Mutations in a nanobody designed against an Arthrobacter cupin domain-containing protein

Target, a cupin domain-containing protein from Arthrobacter (possibly a single domain of it): MTYQTMSFDSLRPASGAAVFHGSEHGAHASFFVNSRGAERHRHPYEEIFVLLDGEIDFIIDGESGHAASETVIVIPAHTWHEFTATSADGVKMVNIHPVAQMQTEWAR

Starting nanobody, numbered sequentially along the chain: EVQLVESGGGLVQAGGSLRLFCAASGFTEGLGTIAWLRQAPGKRREWVALITRDGRAYYADSVKDRFTISRDNAKNTVSLQMNSLKPEDTAIYFCARILGLYYDLWGQGTQVTVSS

Predicted complex (target, then binder):
């Protein structure tokens, strides 16, 4: 197989939140239809957020910010971050983990 | 095993108030970020309010200025104070925990019925 495709419709669950995890051999792309946010965590690699619709408040490395749709956020490796959707329908976004295996450290 | 349990639902007249509670049963790490959602008959489940671990609160437009979400970390509970209730607030109300980018733990729901 030389390529794969997956559509938004194939990712929509009945609950309104959908997650697609990427290839076992390449970067992971997680696709969220209406995320409400994530608690403080970090990765041993860079993470990329691509905001497609909605808005978020975030805290990255202790600094607060806000991002609207059509924004890319690059989060450096080993950087604590969290976010919360401020829009009523949550945020539509893609999270890219440029690794074959995702690793997440949650703050506790 | 951690479970979320809602309480405080019931029947109330329009204009009245109710307070819902979400408590963790089971042990250990406390509640984290908690959301309230609701589902009226024949409708999809919709987000109502959310409170982060550090206490920041967010609300859907339909309930803003009428509902207040708060947390009591000593009691390991989150509450939803619902004032100025309307018949359209009638629904099953659920609390849910957000750990990652999705709800990872749900309560069973509590019925709120607002009569005219």
């Amino acid at each position: 197989m030389t390529y794969q495709t997956m559509s938004f419709d194939s990712l929509r669950p009945a609950s309104g939140a959908a997650v697609f995890h990427g290839s076992e051999h390449g970067a992971h792309a997680s696709f969220f239809v209406n995320s409400r946010g994530a608690e403080r965590h970090r990765h041993p690699y860079e993470e990329i957020f691509v905001l497609l619709d909605g808005e978020i408040d975030f805290i990255i490395d202790g600094e607060s910010g806000h991002a609207a749709s059509e924004t890319v956020i690059v989060i450096p490796a080993h950087t604590w971050h969290e976010f919360t959707a401020t829009s009523a329908d949550g945020v539509k976004m893609v999270n890219i983990h440029p690794v074959a295996q995702m690793q997440t450290e949650w703050a506790r | 095993e951690v479970q979320l349990v809602e309480s405080g639902g019931g029947l109330v007249q329009a204009g009245g108030s109710l307070r819902l509670f979400c408590a963790a049963s089971g042990f250990t790490e406390g509640l984290g970020t908690i959301a309230w959602l609701r589902q009226a008959p024949g409708k999809r489940r919709e987000w109502v309010a959310l409170i982060t671990r550090d206490g920041r609160a967010y609300y859907a437009d339909s309930v803003k200025d009428r509902f207040t979400i708060s947390r009591d970390n000593a009691k390991n509970t989150v509450s939803l104070q619902m004032n100025s209730l309307k018949p359209e607030d009638t629904a099953i109300y659920f609390c849910a925990r957000i750990l990652g980018l999705y709800y990872d733990l749900w309560g069973q729901g509590t019925q709120v019925t607002v009569s005219s």

All structures and outcomes here were computed rather than measured, so even the most plausible effect on binding remains a prediction.

1. The double mutant T33A/R56K underperformed the starting design in silico. In the binder, CDR1 Thr33 had hydrogen-bonded to and rested against target Glu39, while CDR2 Arg56 formed a salt bridge with target Glu82. Alanine lacks threonine's hydroxyl, and lysine keeps arginine's charge but not its forked hydrogen-bonding group. Either loss could have mattered, but the mutant could not be placed reliably on the target. The starting design remained the incumbent.

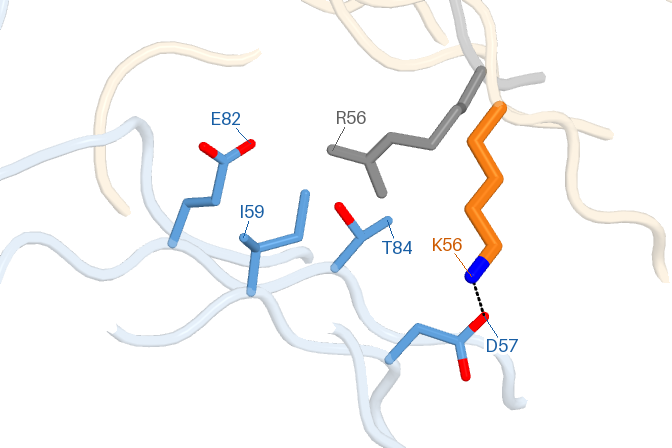
R56K near target Asp57, Ile59, Glu82 and Thr84, with the old side chain in gray, the new one in orange and target residues in blue. Only one of the repeated predictions is pictured each time, with dashes for its possible hydrogen bonds; the description keeps to bonds found in a majority of the models.

2. Y58T, in CDR2, also underperformed in silico and was dropped. Binder Tyr58 had hydrogen-bonded to target Asp57 and lain against that residue, Thr84 and Thr86. No trustworthy arrangement emerged for the mutant. Threonine retains a hydroxyl, but it was probably too short to reach the aspartate or cover the same surface as the ring.

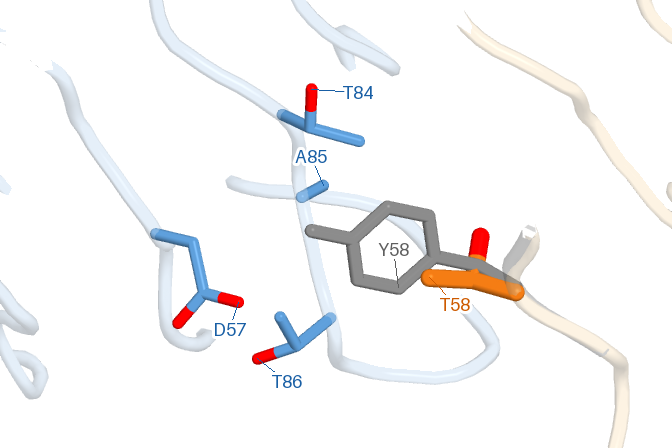
Y58T laid onto the earlier design's pose, beside target Asp57, Thr84 and Thr86.

3. With L99M and Y102D in CDR3, the mutant outperformed the incumbent in silico and replaced it. Binder Leu99 had only grazed target Ala38, Glu39 and Trp106, whereas Met99 formed a backbone-to-backbone hydrogen bond with Glu39. Binder Tyr102 had lacked a steady partner, and Asp102 now sat against target Ser15 and hydrogen-bonded to it, a natural role for a short carboxylate. Two loosely engaged positions thus gained defined contacts, although their contributions could not be separated.

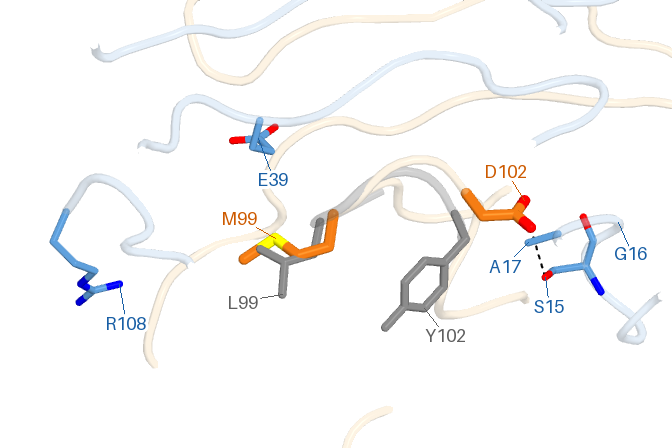
L99M and Y102D with target Ser15, Gly16, Ala17, Glu39 and Arg108.

4. Y58S combined with M99I underperformed by a wide margin in silico, and neither was kept. In the incumbent, Tyr58 hydrogen-bonded to target Asp57 and covered Thr84 and Thr86, while Met99 paired its backbone with target Glu39. The mutant's contacts were uncertain. Losing the ring probably hurt, as in mutant 2, and isoleucine, which branches close to the main chain, may also have disturbed the backbone pairing.

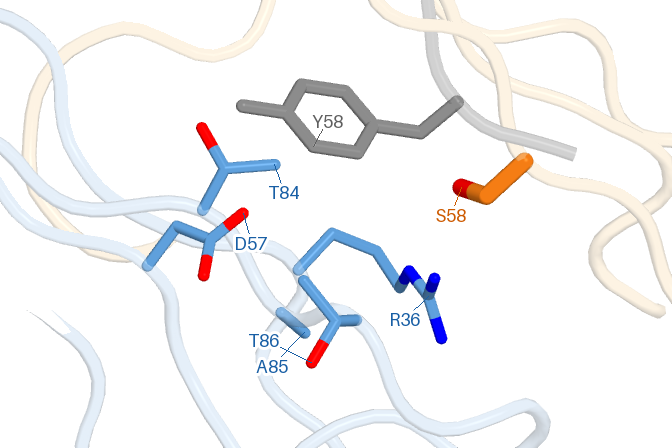
Y58S among target Arg36, Asp57, Thr84 and Thr86.

5. The CDR2 mutations L50W and T52R together underperformed heavily in silico and were discarded. Binder Leu50 had leaned on target Thr84, which binder Thr52 only brushed. Both replacements are much larger, so crowding against this target strand was a possible cause, though there was no dependable model of the complex to confirm it.

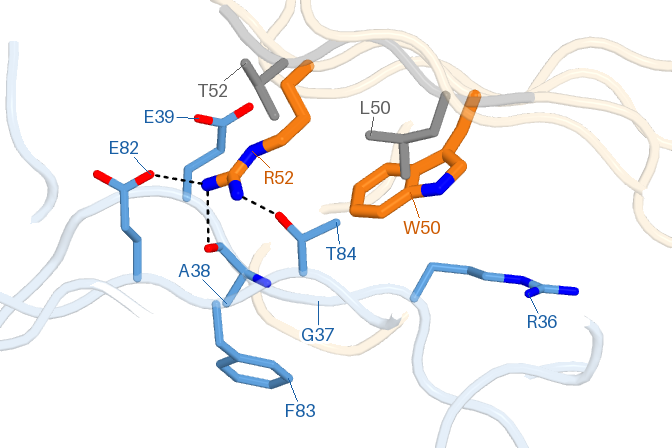
L50W and T52R with target Arg36 to Glu39 and Glu82 to Thr84.

6. I98L roughly matched the incumbent in silico. Binder Ile98, in CDR3, had rested against target Arg36, and leucine preserved that contact while also reaching Gly37. The site appeared to accept either branching pattern in a hydrophobic side chain of this size. The added contact brought no clear advantage, so Ile98 stayed.

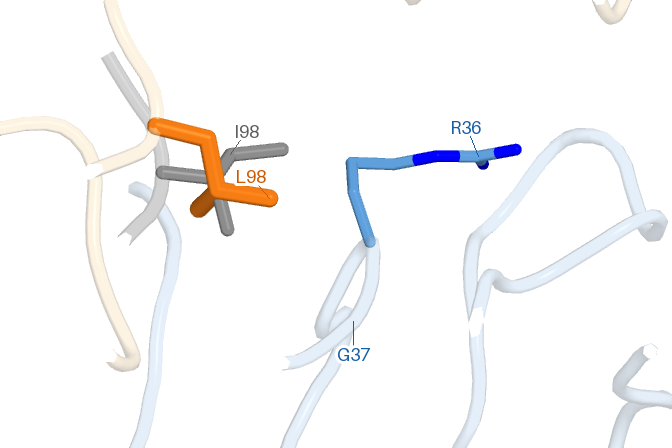
I98L beside target Arg36 and Gly37.

7. In CDR1, G32D underperformed in silico and was not retained. Binder Gly32 had sat just within reach of target Glu39. The aspartate's position could not be established, but it may have brought a negative charge too close to that glutamate, or added a side chain where the loop favored glycine's flexibility.

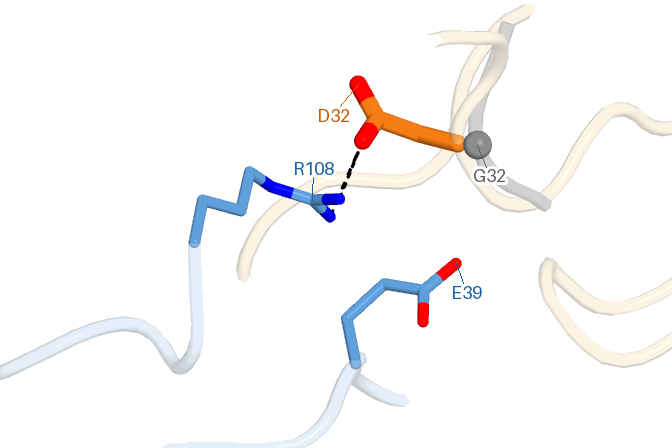
G32D near target Glu39 and Arg108.

8. The mutant carrying G100Q and D102W underperformed in silico, leaving the incumbent in place. Binder Gly100 had lightly touched target Gly37, Ala38 and Trp106, and binder Asp102 had hydrogen-bonded to target Ser15. The new geometry was unresolved. Added bulk in CDR3 and removal of the carboxylate were both reasonable explanations, and the paired mutations did not distinguish them.

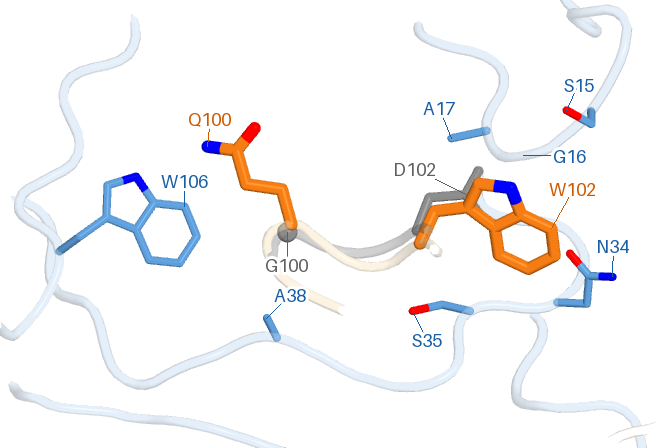
G100Q and D102W with target Ser15, Ala17, Asn34, Ser35, Ala38 and Trp106.

9. E29D with L101H outperformed the incumbent in silico, and both were carried forward. Binder Leu101 had contacted target Phe32 and Phe83 and made a backbone hydrogen bond to Ser35. His101 kept both aromatic neighbors, hydrogen-bonded to target Ser35 and Asn95, and paired its backbone with those of Arg36 and Gly37. A flat, polar ring seemed suited to this mix of aromatic and polar groups. In CDR1, the shorter Asp29 lost the salt bridge that Glu29 had made with target Arg108. The contacts pointed toward histidine as the useful change, but neither mutation was tested alone.

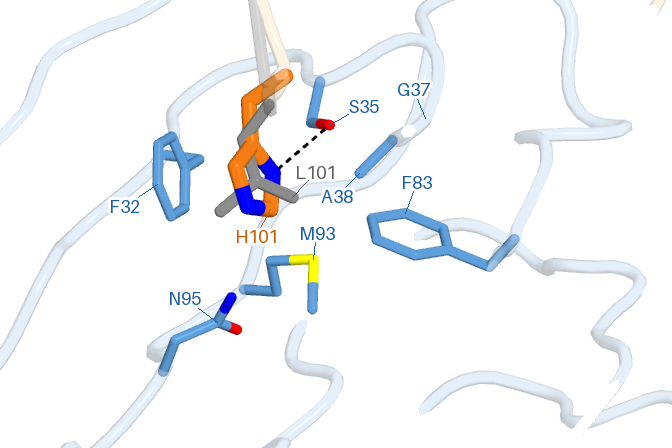
L101H among target Phe32, Ser35, Gly37, Phe83 and Asn95.

10. Pairing R56H with H101E gave a mutant that greatly underperformed in silico and was set aside. Binder Arg56 had bridged to target Glu82, and binder His101 had occupied the site lined by target Phe32, Ser35, Phe83 and Asn95. The mutant had no reliable placement. A shorter, mostly neutral histidine would struggle to replace the salt bridge, and glutamate might be costly to bury beside two phenylalanines.

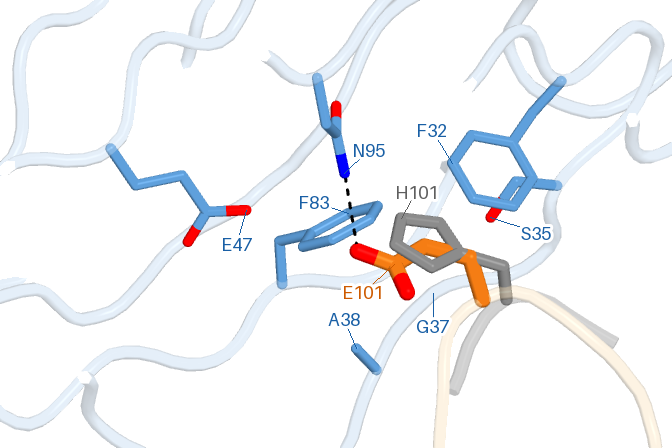
H101E with target Phe32, Ser35, Glu47, Phe83 and Asn95.

11. L50T performed about as well as the incumbent in silico and was not adopted. Binder Leu50's packing against target Thr84 dwindled to a glancing contact with threonine. Elsewhere, binder Tyr103 gained a hydrogen bond to target Arg36, and binder Asp54 no longer sat close to the like-charged target Glu82. These shifts may have offset the lost packing, or that packing may have contributed little.

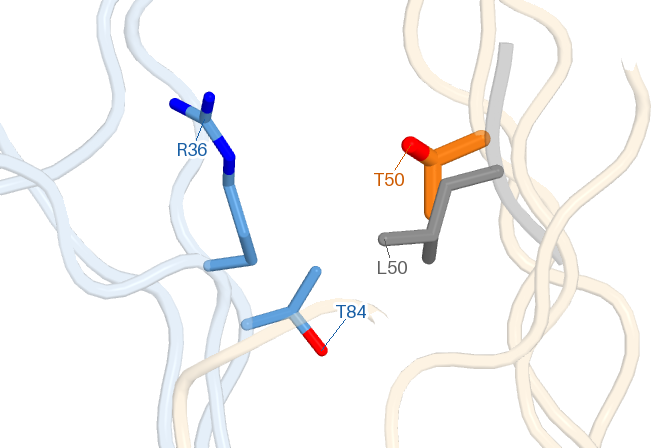
L50T beside target Arg36 and Thr84.

12. I98W underperformed severely in silico, so isoleucine was retained. The tryptophan kept the binder's contact with target Arg36, added one with Ser35 and hydrogen-bonded to the backbone of Gly37. However, binder Met99 lost both its backbone bond and its packing with target Glu39, and binder Leu50 came away from target Thr84. Unlike leucine, the large indole apparently made its local contacts at the expense of the surrounding interface.

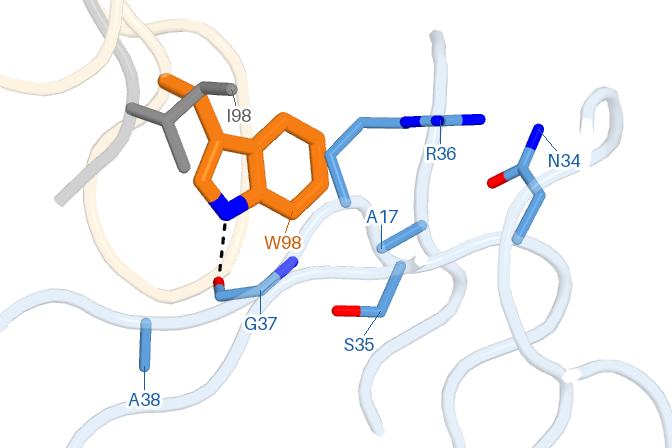
I98W with target Ala17 and Asn34 to Ala38.

13. The single mutant Y58R underperformed the incumbent by a large margin in silico and was rejected. Binder Arg58 formed a salt bridge with target Asp57 in place of tyrosine's hydrogen bond, but it no longer covered target Thr84 and Thr86. Taken with the threonine and serine mutants, this suggested that the ring's broad packing mattered and that a complementary charge could not replace it.

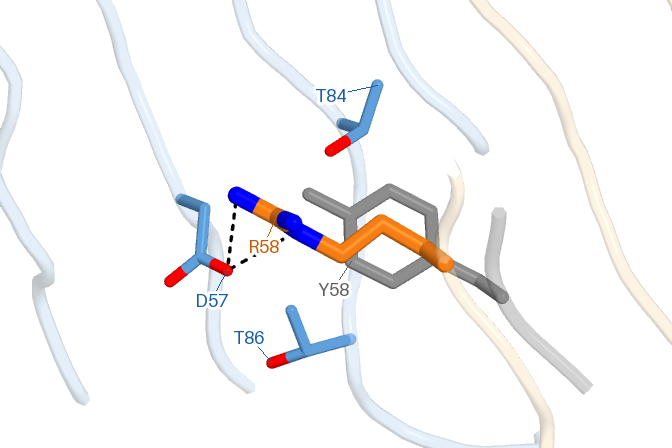
Y58R near target Asp57, Thr84 and Thr86.

14. L50D underperformed in silico, and Leu50 stayed. The binder exchanged packing against target Thr84 for a salt bridge with target Arg36, while its Asp102 lost the hydrogen bond to target Ser15. Since the similarly small but neutral threonine had been tolerated, charge was the likelier problem. Stripping water from a carboxylate can cost more than a salt bridge returns.

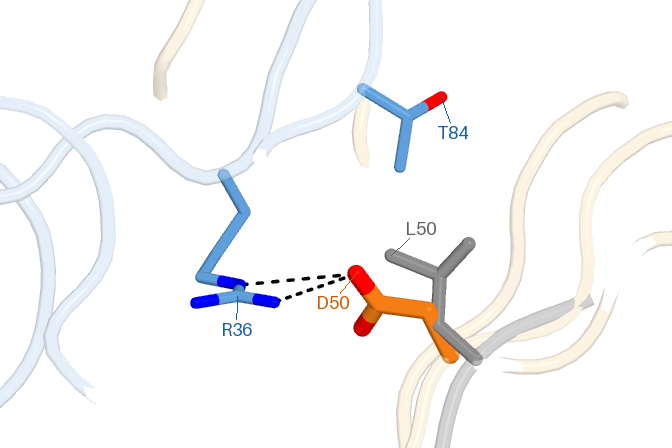
L50D beside target Arg36 and Thr84.

15. H101G and D102E together came out about level with the incumbent in silico, and neither was carried forward. Binder Gly101 gave up the ring's contacts with target Phe32, Phe83 and Asn95, yet made backbone hydrogen bonds to Ser35 and Gly37. Binder Glu102 lacked aspartate's bond to target Ser15 and only skimmed Ala17, Phe32, Ser35 and Gly37. The contacts did not explain why these losses cost so little, though the main chain at position 101 may have done much of the work.

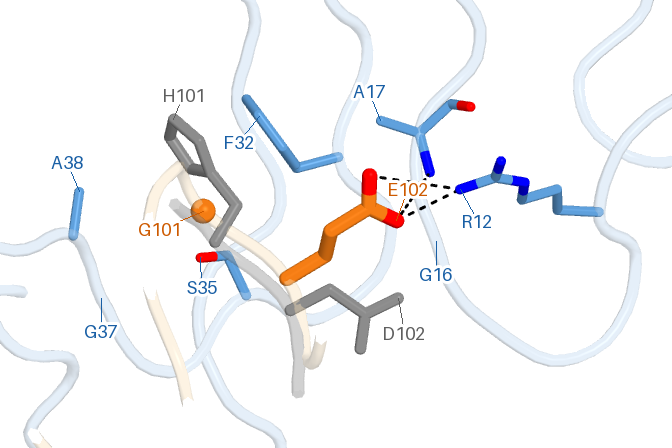
H101G and D102E with target Arg12, Ala17, Phe32, Ser35 and Gly37.

16. G32T plus R53T underperformed in silico, and the incumbent stood. Binder Thr32 settled against target Glu39 and Arg108, where glycine had made little contact, while Thr53 replaced arginine's salt bridge to Glu39 with a hydrogen bond. Elsewhere in the binder, Asp29 gained a backbone hydrogen bond to target Arg108, Thr52 met target Thr84, and Asp54 was no longer near target Glu82. Loss of the charge pair may have outweighed these gains, although position 32 may also have needed glycine, as mutant 7 hinted.

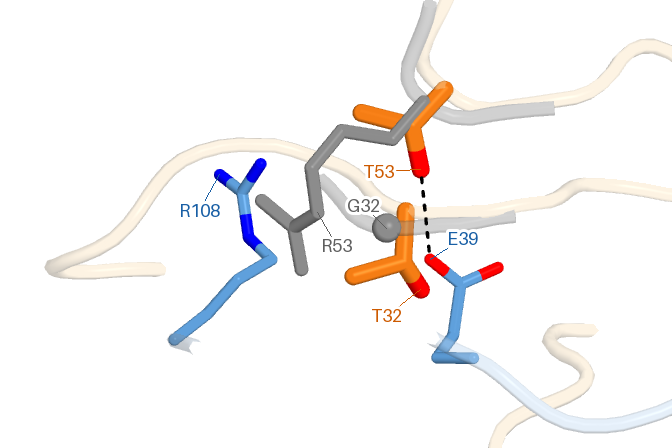
G32T and R53T near target Glu39 and Arg108.

17. Y103N, in CDR3, outperformed the incumbent in silico and was kept. Binder Tyr103 had lain against target Arg36, whereas Asn103 only brushed target Trp106. Around it, binder Arg97 gained a salt bridge with target Glu39, Ile98 reached target Gly37, and His101 met target His41. The close approach of binder Asp54 to target Glu82 disappeared, as did hydrogen bonds from binder Thr33 to target Glu39 and from binder His101 to target Ser35. The benefit was probably indirect, with the smaller side chain letting CDR3 settle differently.

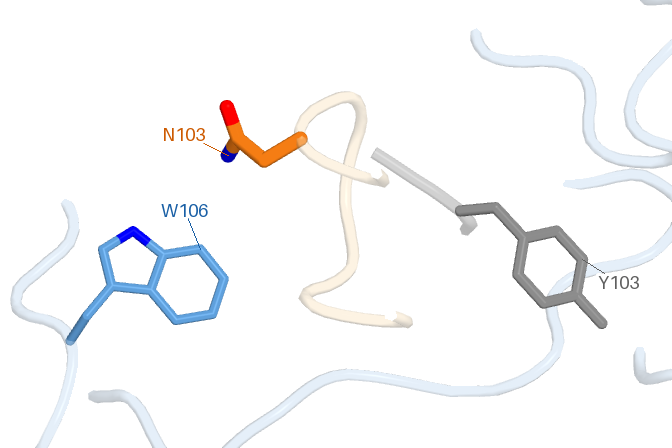
Y103N beside target Trp106, with the old binder laid onto the new pose.

Mutant 17 was the best design overall. It carried E29D, L99M, L101H, Y102D and Y103N and far outperformed the starting nanobody in silico, with an interface predicted at moderate confidence.

Final nanobody: EVQLVESGGGLVQAGGSLRLFCAASGFTDGLGTIAWLRQAPGKRREWVALITRDGRAYYADSVKDRFTISRDNAKNTVSLQMNSLKPEDTAIYFCARIMGHDNDLWGQGTQVTVSS

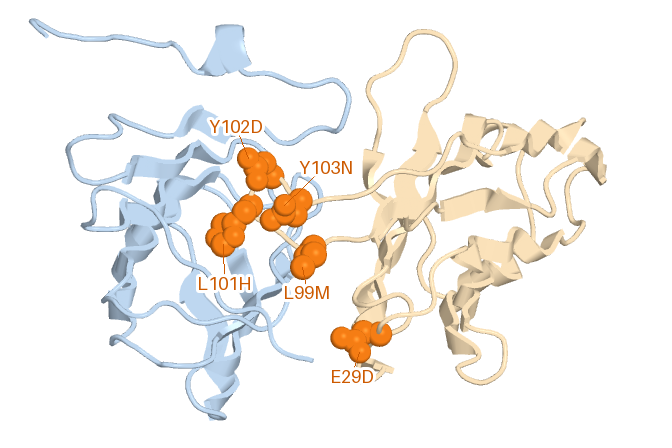
The whole final complex, with the target in pale blue, the binder in pale orange and side chains that differ from the start as orange spheres.

The predictions favored a binder that surrounded target Glu39 with positive charges and hydrogen bonds. In the final design, binder Arg53 and Arg97 supplied salt bridges, while Thr33 and Met99 added packing and backbone bonds. At a second patch, binder Arg56 paired with target Glu82, and binder Tyr58 spanned target Asp57, Thr84 and Thr86. Tyrosine at 58 was the best-supported preference, since every mutant that replaced it underperformed.

Near target Arg36, the models favored a medium-sized aliphatic residue at binder position 98, with framework Trp47 also lying against the arginine. Binder position 50 accepted uncharged leucine or threonine, and position 103 did better with asparagine than tyrosine. The needs of positions 101 and 102 were less strict: a glycine and glutamate pair had been tolerated, and in the final model His101 had shifted to target His41 and Trp106, and Asp102 to target Val19.

The predictions disfavored tryptophan at binder position 98, aspartate at 32 or 50, and loss of the ring at 58. Paired mutations gave less direct evidence against extra bulk at 50 and 52 or at 100 and 102, glutamate at 101, and replacement of Thr33, Arg53 or Arg56. A new salt bridge or hydrogen bond was not enough by itself to improve predicted binding, particularly when it displaced existing packing or the backbone pairing with target Glu39.